The target is a CENP-V/GFA domain-containing protein from Alphaproteobacteria.

Target sequence: MYNFHGSCHCGNLKVDYKTTIAAKDAAVRACQCSFCRKHDARAISDPAGTIEITARDPALLERYRFGIGVIDFLICRKCGVYVSAYTRHDDKAFANVMVNVLDERATFPQPNPVNLDGENKADKRQRHKNNWTPAILRGD

Starting minibinder sequence: MTEEERMVRAIMERRLAKMEEFLKNAQSPVSKARLRRQLRAIRAFRAEGYPSLEKLRQMRILLLQ

Predicted structure:
């Protein structure tokens, strides 16, 4: 198991990512939707891993939604940094992690562009369940 | 076989089964196309008997696209 840590710029949102995948082998994705392009977002996940996302001050956790509205884009209200995409369905939660915020970010490979335009809600939820990381959001 | 290799192979087999189920239920053309490409690649690697750790790592990367 590999452990990676990161935070937003001011430290309010922290991420702790445990994965079976070494950084050099990670499938880094650059989603091409308009939101992710504006953030230069580089996402990773591991369905066999875990992500813990902690808000030290819950009032500073922004849960931005757009489009179909099934994803919470977790942004720090103080410093503006986007750290994780998070979703819940059934009684489980799944997330990806922005390599951008990891202390070890320089060890990850270049991203591959991904375009999922046209994916409906049902297929999107199933993809999150299959591909994203079991997640805990603390301070919600 | 190393512990890492065993774990990666087990993850891949579980993922293959879930991807086949996902394709069966997929509704969007973009989702079907992505899953078919991924399944073709995985089945090809599996047919080779998972010949190396490097190829298992490449397969794992493909699955998470």
């Amino acid at each position: 198991m590999y452990n990676f840590h990161g935070s937003c710029h001011c430290g309010n949102l922290k991420v702790d990512y445990k994965t079976t995948i070494a950084a050099k082998d990670a499938a880094v994705r650059a989603c091409q939707c308009s939101f992710c392009r504006k953030h230069d977002a580089r996402a990773i996940s591991d369905p066999a891993g875990t992500i813990e996302i902690t808000a030290r001050d819950p009032a500073l956790l922004e849960r931005y939604r757009f489009g179909i509205g099934v994803i919470d884009f977790l942004i720090c209200r103080k410093c503006g940094v986007y750290v994780s995409a998070y979703t819940r369905h059934d009684d489980k939660a799944f997330a990806n992690v922005m390599v951008n915020v990891l202390d070890e970010r320089a060890t990850f490979p270049q991203p591959n562009p991904v375009n999922l335009d046209g994916e409906n809600k049902a297929d999107k939820r199933q993809r999150h369940k299959n591909n994203w990381t079991p997640a805990i959001l603390r301070g919600d | 076989m190393t512990e890492e290799e065993r774990m990666v192979r087990a993850i891949m087999e579980r993922r293959l089964a879930k991807m086949e189920e996902f394709l069966k239920n997929a509704q969007s053309p973009v989702s079907k196309a992505r899953l078919r490409r991924q399944l073709r690649a995985i089945r090809a690697f599996r047919a080779e008997g998972y010949p190396s750790l490097e190829k298992l790592r490449q397969m794992r990367i493909l699955l998470l696209q």

All structures and binding outcomes described here come from computation, not measurement.

The first design substitutes Q to H at position 27, in the loop between the binder's first two helices. Q27 hydrogen-bonds to target N120 and, through its backbone, to target D123. Predicted binding is essentially unchanged. H27 keeps only the backbone bond, which suggests that the bond to N120 is dispensable. The starting design remains the current lead.

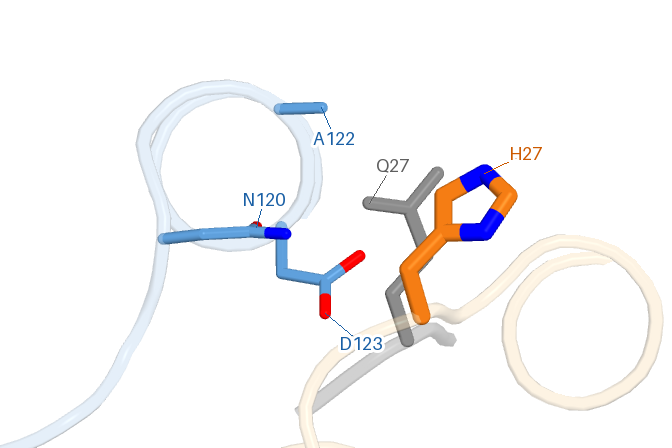
Q to H at position 27 near target N120, A122 and D123, with the old side chain in gray, the new one in orange and target residues in blue. Only one of the repeated predictions is pictured each time, with dashes for its possible hydrogen bonds; the description keeps to bonds found in a majority of the models.

The next design combines A to K at loop position 26 with L to V at position 64, in helix 3. A26 only grazes target D123, while L64 rests on target P47 and makes a backbone hydrogen bond to target R29. The pair is disfavored by the calculation. No reliable binding arrangement emerges, so the contacts cannot explain the result.

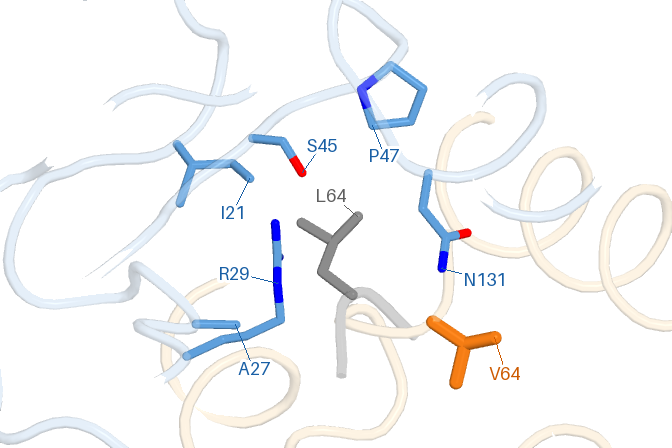
L to V at position 64, overlaid on the earlier pose, near target R29, P47 and N131.

In helix 3, R60 lies against target I21. Substituting R to K at position 60 is predicted to be harmless, though it does not displace the current lead. The lysine hardly reaches I21, so that contact probably contributes little.

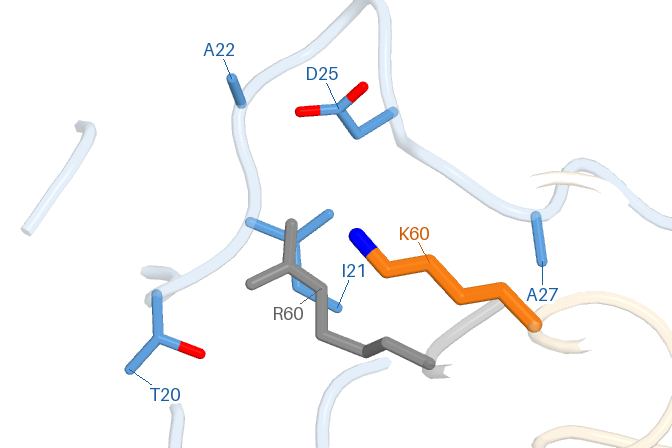
R to K at position 60 near target I21, D25 and A27.

Three substitutions come together: A to T at position 26, L to F at position 63 and L to E at position 64. A26 and L63 lightly brush target D123 and N131, respectively, and L64 contacts target R29 and P47. This design scores below the current lead and cannot be placed with confidence. A charge beside the nonpolar proline ring could be costly, but that substitution is not tested alone.

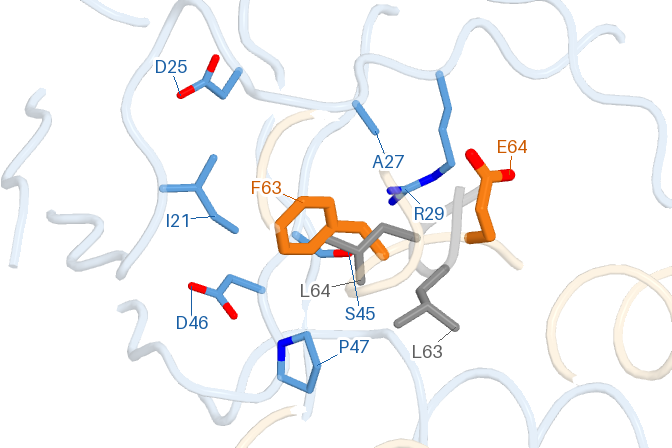
L to F at position 63 and L to E at position 64 near target R29, S45 and P47.

Another design substitutes Q to I at position 27, S to M at position 28 and L to I at position 64. Binder Q27 and S28 both hydrogen-bond to target N120 and D123, while L64 sits by target R29 and P47. Predicted binding is reduced, and the modelled placement is uncertain. Neither new loop side chain can replace the serine hydroxyl as a partner for aspartate, which may be part of the reason.

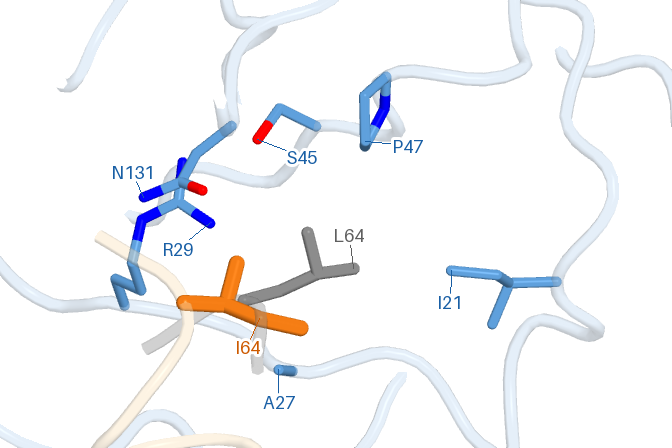
L to I at position 64 near target R29, S45 and P47.

F22, in binder helix 1, leans on target Q126 and N130. With F to R at position 22, the design scores about level with the current lead, which is retained. R22 touches only N130, and binder R15 loses its hydrogen bonds to target N130 and N131. Binder S28 gains contact with target E119, perhaps offsetting those losses.

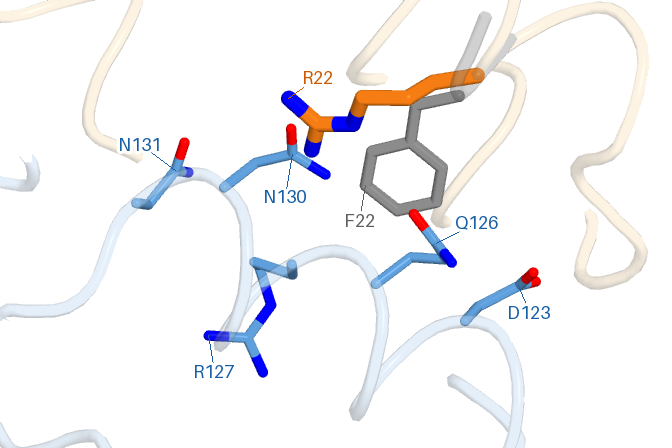
F to R at position 22 near target Q126, N130 and N131.

The substitution L to G at position 56 concerns a helix 3 residue with no persistent target contact. It is favored by the calculation, and this design becomes the current lead. G56 makes no steady contact either, while binder R34 and R60 stop packing against target R127 and I21, respectively. The contacts do not explain the gain.

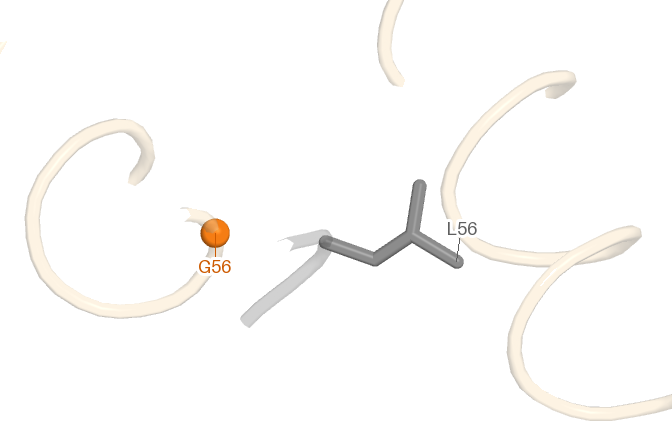
L to G at position 56, with no target residue near enough to be shown.

Neighboring K55 also lacks a steady partner on the target. On substituting K to Y at position 55, predicted binding is greatly improved, giving a new current lead. Y55 both packs against and hydrogen-bonds to target T20. Tyrosine probably suits threonine because it offers a ring for the methyl group and a hydroxyl for polar bonding. Binder I11, R15 and M59 gain packing on target A48, P47 and I21, respectively, although I61 and L64 give up contacts.

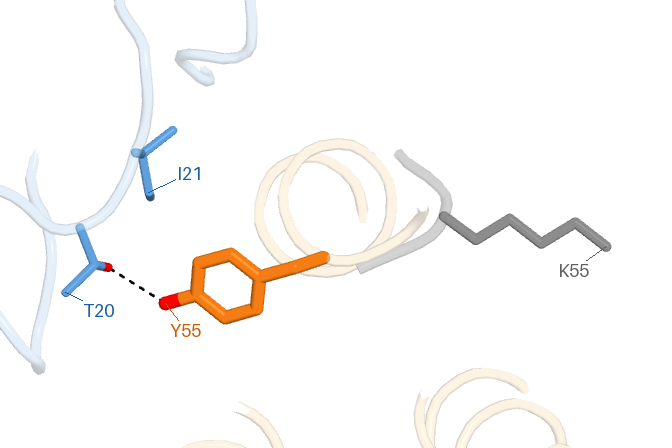
K to Y at position 55 near target T20 and I21, with the old binder overlaid on the new pose.

The following design substitutes R to N at position 15, F to Q at position 22 and R to E at position 34. R15 rests on target P47 and hydrogen-bonds to N130 and N131. F22 covers target D123, Q126 and R127. R34, in helix 2, forms a salt bridge with target E119 but lies near the like-charged R127. The combination is strongly disfavored by the calculation. The binder shifts: N15 has no lasting contact, Q22 bonds to target N131, and E34 meets target L116. Shortening residue 15, removing the ring and reversing the charge beside E119 could each contribute.

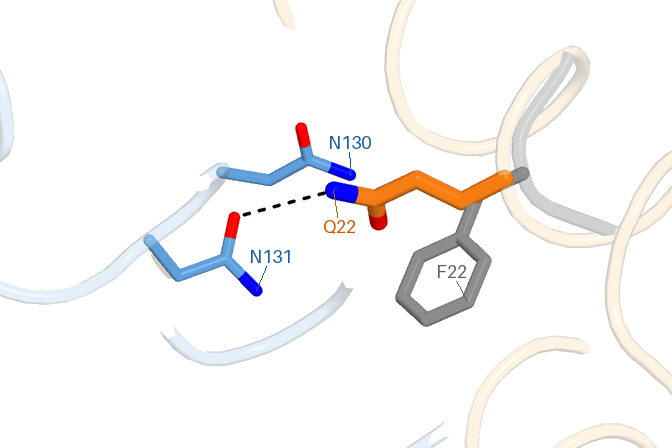
F to Q at position 22 near target N130 and N131, with the old binder overlaid on the new pose.

Helix 3 next receives M to Y at position 59 and L to Y at position 63. M59 packs against target I21 and P47; L63 packs against target P47 and N131 and bonds through its backbone to R29. The design scores far below the current lead. In a shifted pose, Y59 has no stable contact, Y63 merely skims N131, and binder Y55 leaves target T20. Two rigid rings may fit this largely nonpolar patch less well than aliphatic chains do.

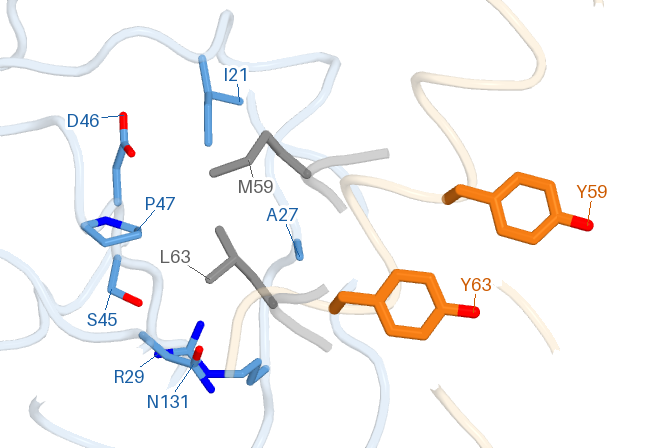
M to Y at position 59 and L to Y at position 63 near target I21, P47 and N131.

F to V at position 22 is paired with Y to R at position 55. F22 spans target D123, Q126 and R127, and Y55 engages target T20. Together the substitutions are predicted to be very harmful. The binder moves, V22 reaches only Q126, and R55 finds no steady partner. Losing the tyrosine is a likely factor given its earlier benefit, though the smaller residue 22 may also matter.

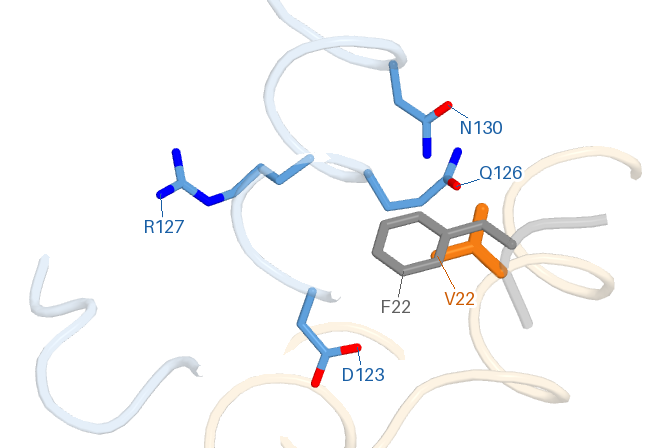
F to V at position 22 near target D123, Q126 and R127.

A further design substitutes R to Q at position 15, S to T at position 28 and S to P at position 52. R15 contacts target P47, N130 and N131, S28 hydrogen-bonds to target N120 and D123, and S52, in helix 3, has no regular contact. This design scores above the current lead and replaces it. Q15 retains P47 and the bond to the N130 backbone. T28 keeps the D123 bonds and trades those to N120 for packing on target E119 and N120, plausibly helped by its extra methyl group. P52 stays off the interface. The benefit cannot be assigned to any one substitution.

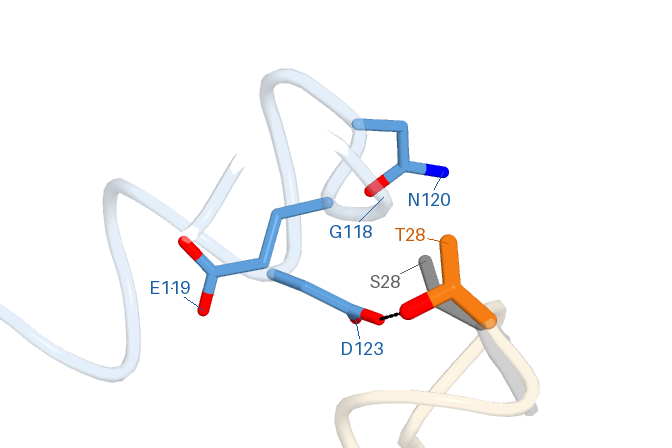
S to T at position 28 near target E119, N120 and D123.

In this lead, M7 of binder helix 1 makes no consistent target contact. The substitution M to R at position 7 is heavily disfavored by the calculation. R7 settles against target T20, while binder Y55 loses its hydrogen bond there and binder I11 leaves target A48. In this setting, the arginine may compete with the tyrosine for T20.

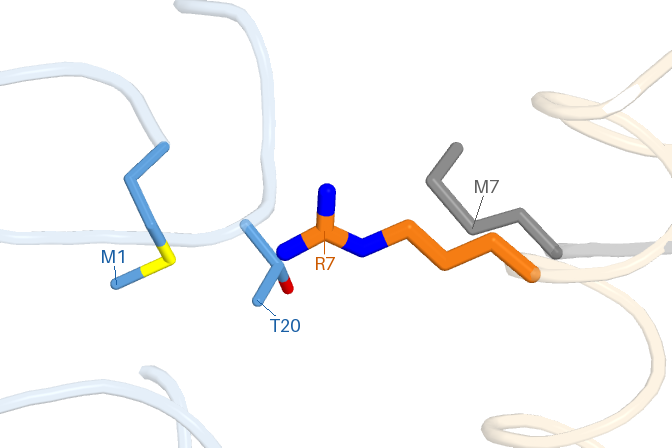
M to R at position 7 near target M1 and T20, with the old binder overlaid on the new pose.

At the binder's C-terminus, the substitutions are L to N at position 63, L to F at position 64 and Q to M at position 65. L63 contacts target R29, P47 and N131, L64 rests on target A27 and N112, and Q65 makes only glancing contacts. Predicted binding is sharply reduced. N63 keeps just the backbone bond to R29, F64 moves onto target I21, P47 and N131, and M65 packs on target R29, V114 and L116. Meanwhile, binder I11 and Q15 lose their hold on target A48, P47 and N130, so the new contacts may come at the expense of helix 1.

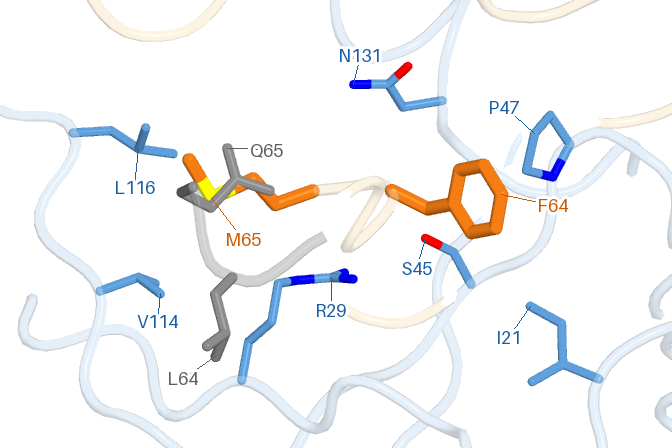
L to F at position 64 and Q to M at position 65 near target R29, P47 and L116, with the old binder overlaid on the new pose.

Another helix 3 design substitutes R to S at position 60, L to A at position 63 and L to M at position 64. R60 now lies along target D25 and A27 and bonds to the A26 backbone, while the leucines cover target P47, N131, A27 and N112. It scores well below the current lead, by a large margin. S60 touches only A27, A63 and M64 make only backbone bonds, and binder Y55 loses target T20. Reduced side-chain packing is a plausible cause.

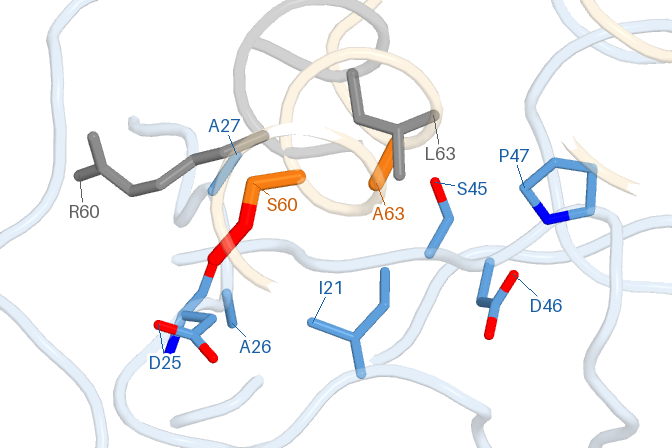
R to S at position 60 and L to A at position 63 near target D25, A27 and P47.

M to R at position 7 returns, accompanied by Q to V at position 58 in helix 3. Neither original residue contacts the target steadily. The pair is predicted to be helpful, and the design becomes the current lead. R7 now just brushes target M1 instead of resting on T20, and V58 has no steady contact. Binder Q15, K18 and F22 gain hydrogen bonds to target N130, K129 and Q126, respectively, though K18 lets go of N130. Since R7 alone was disfavored, V58 appears to make the difference, perhaps indirectly; the contacts do not show how.

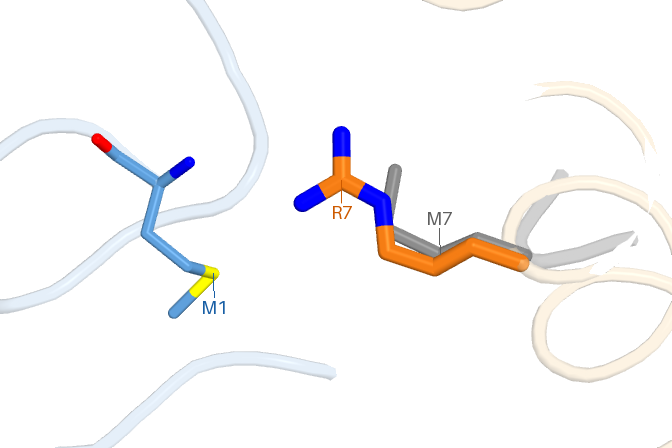
M to R at position 7 near target M1.

Two starting residues are then restored: R to M at position 7 and Y to K at position 55. R7 scarcely meets target M1, whereas Y55 packs on and bonds to target T20. Predicted binding is greatly reduced. M7 has no steady contact, K55 turns to target D25, and binder I11 and Q15 slip from target A48 and P47. The result fits an anchoring role for tyrosine, although position 7 changes too.

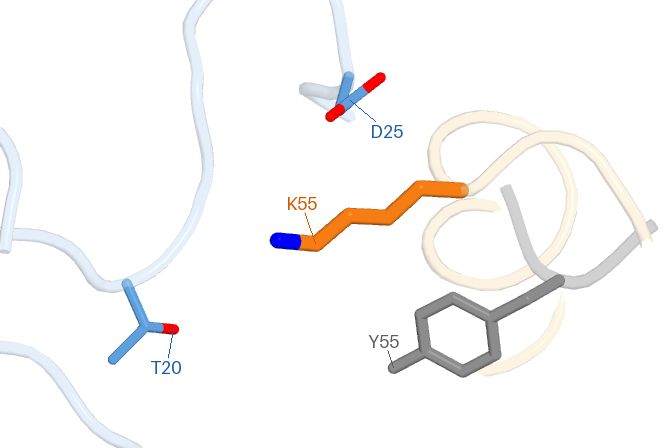
Y to K at position 55 near target T20 and D25, with the old binder overlaid on the new pose.

F to R at position 22 is tested again, now with F22 packing on target Q126, K129 and N130 and bonding through its backbone to Q126. The substitution is predicted to be very harmful here. R22 packs on and bonds to N130 alone, and binder I11 and Q15 lose contacts with target A48, P47 and N130. Arginine was tolerated in the starting design, so the ring probably matters more in this later arrangement.

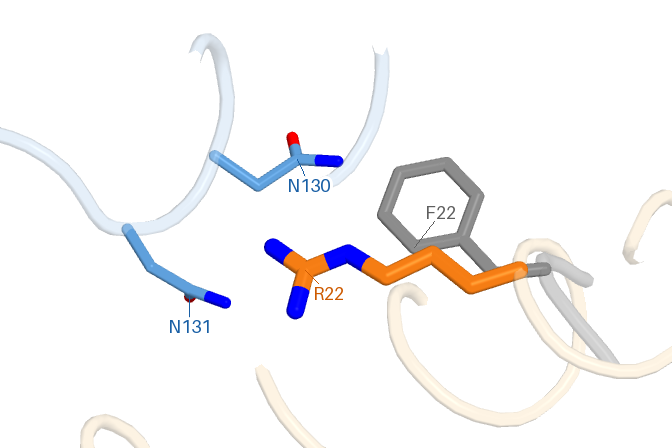
F to R at position 22 near target N130 and N131, with the old binder overlaid on the new pose.

The next design substitutes Q to F at position 27, Y to R at position 55 and L to R at position 63. Q27 bonds to target N120 and D123, Y55 holds target T20, and L63 packs on target P47 and N131. The calculation strongly disfavors this set and finds no trustworthy pose. Placing charges at two packing positions may be responsible, but the individual effects are unknown.

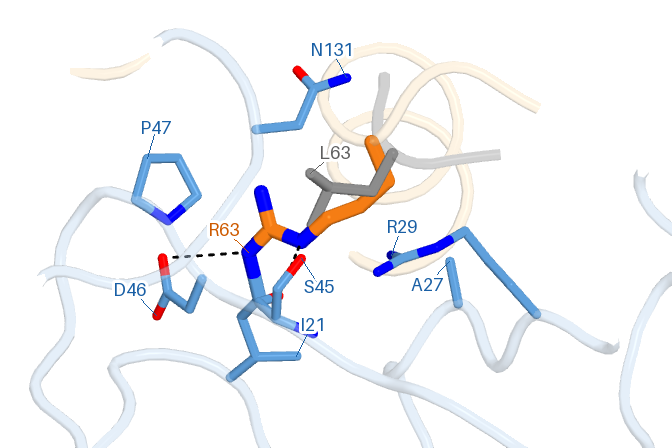
L to R at position 63 near target R29, P47 and N131.

The best design overall is the lead obtained with R7 and V58. It carries R7, Q15, T28, P52, Y55, G56 and V58 as its substitutions, scores far above the start and has a confidently predicted interface.

Final sequence: MTEEERRVRAIMERQLAKMEEFLKNAQTPVSKARLRRQLRAIRAFRAEGYPPLEYGRVMRILLLQ

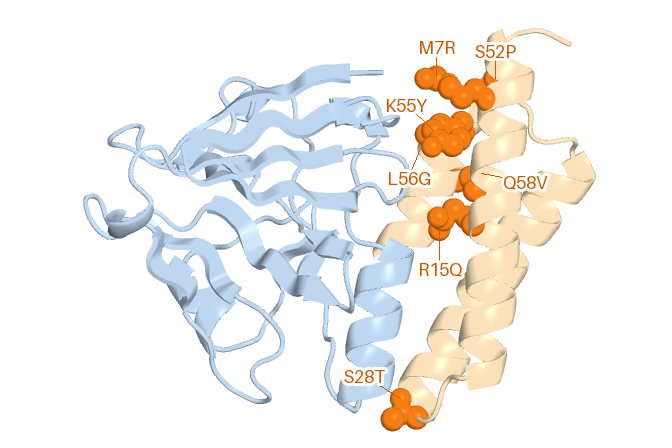
The final complex, with the target in pale blue, the binder in pale orange and side chains that differ from the start as orange spheres.

For this target, the predictions most clearly favor tyrosine at binder position 55, supplying both packing and a hydrogen bond at target T20. They also favor phenylalanine at position 22, against target Q126, K129 and N130. Evidence from combined substitutions supports aliphatic side chains at positions 59, 63 and 64 over target I21, P47 and A27, with the long R60 beside target D25. The favored interface also has a long polar residue at position 15 reaching target N130, I11 against target A48, a small hydroxyl-bearing residue at position 28 for target D123, and a positive charge at position 34 for target E119.

The calculations argue against lysine or arginine at position 55, arginine at position 22 in the later arrangement, and arginine at position 7 without V58. They also disfavor every tested combination that replaces L63 or L64. Added local contacts are a poor guide when Y55 loses target T20 or helix 1 loses target A48 and P47, since these losses repeatedly accompany much weaker predicted binding.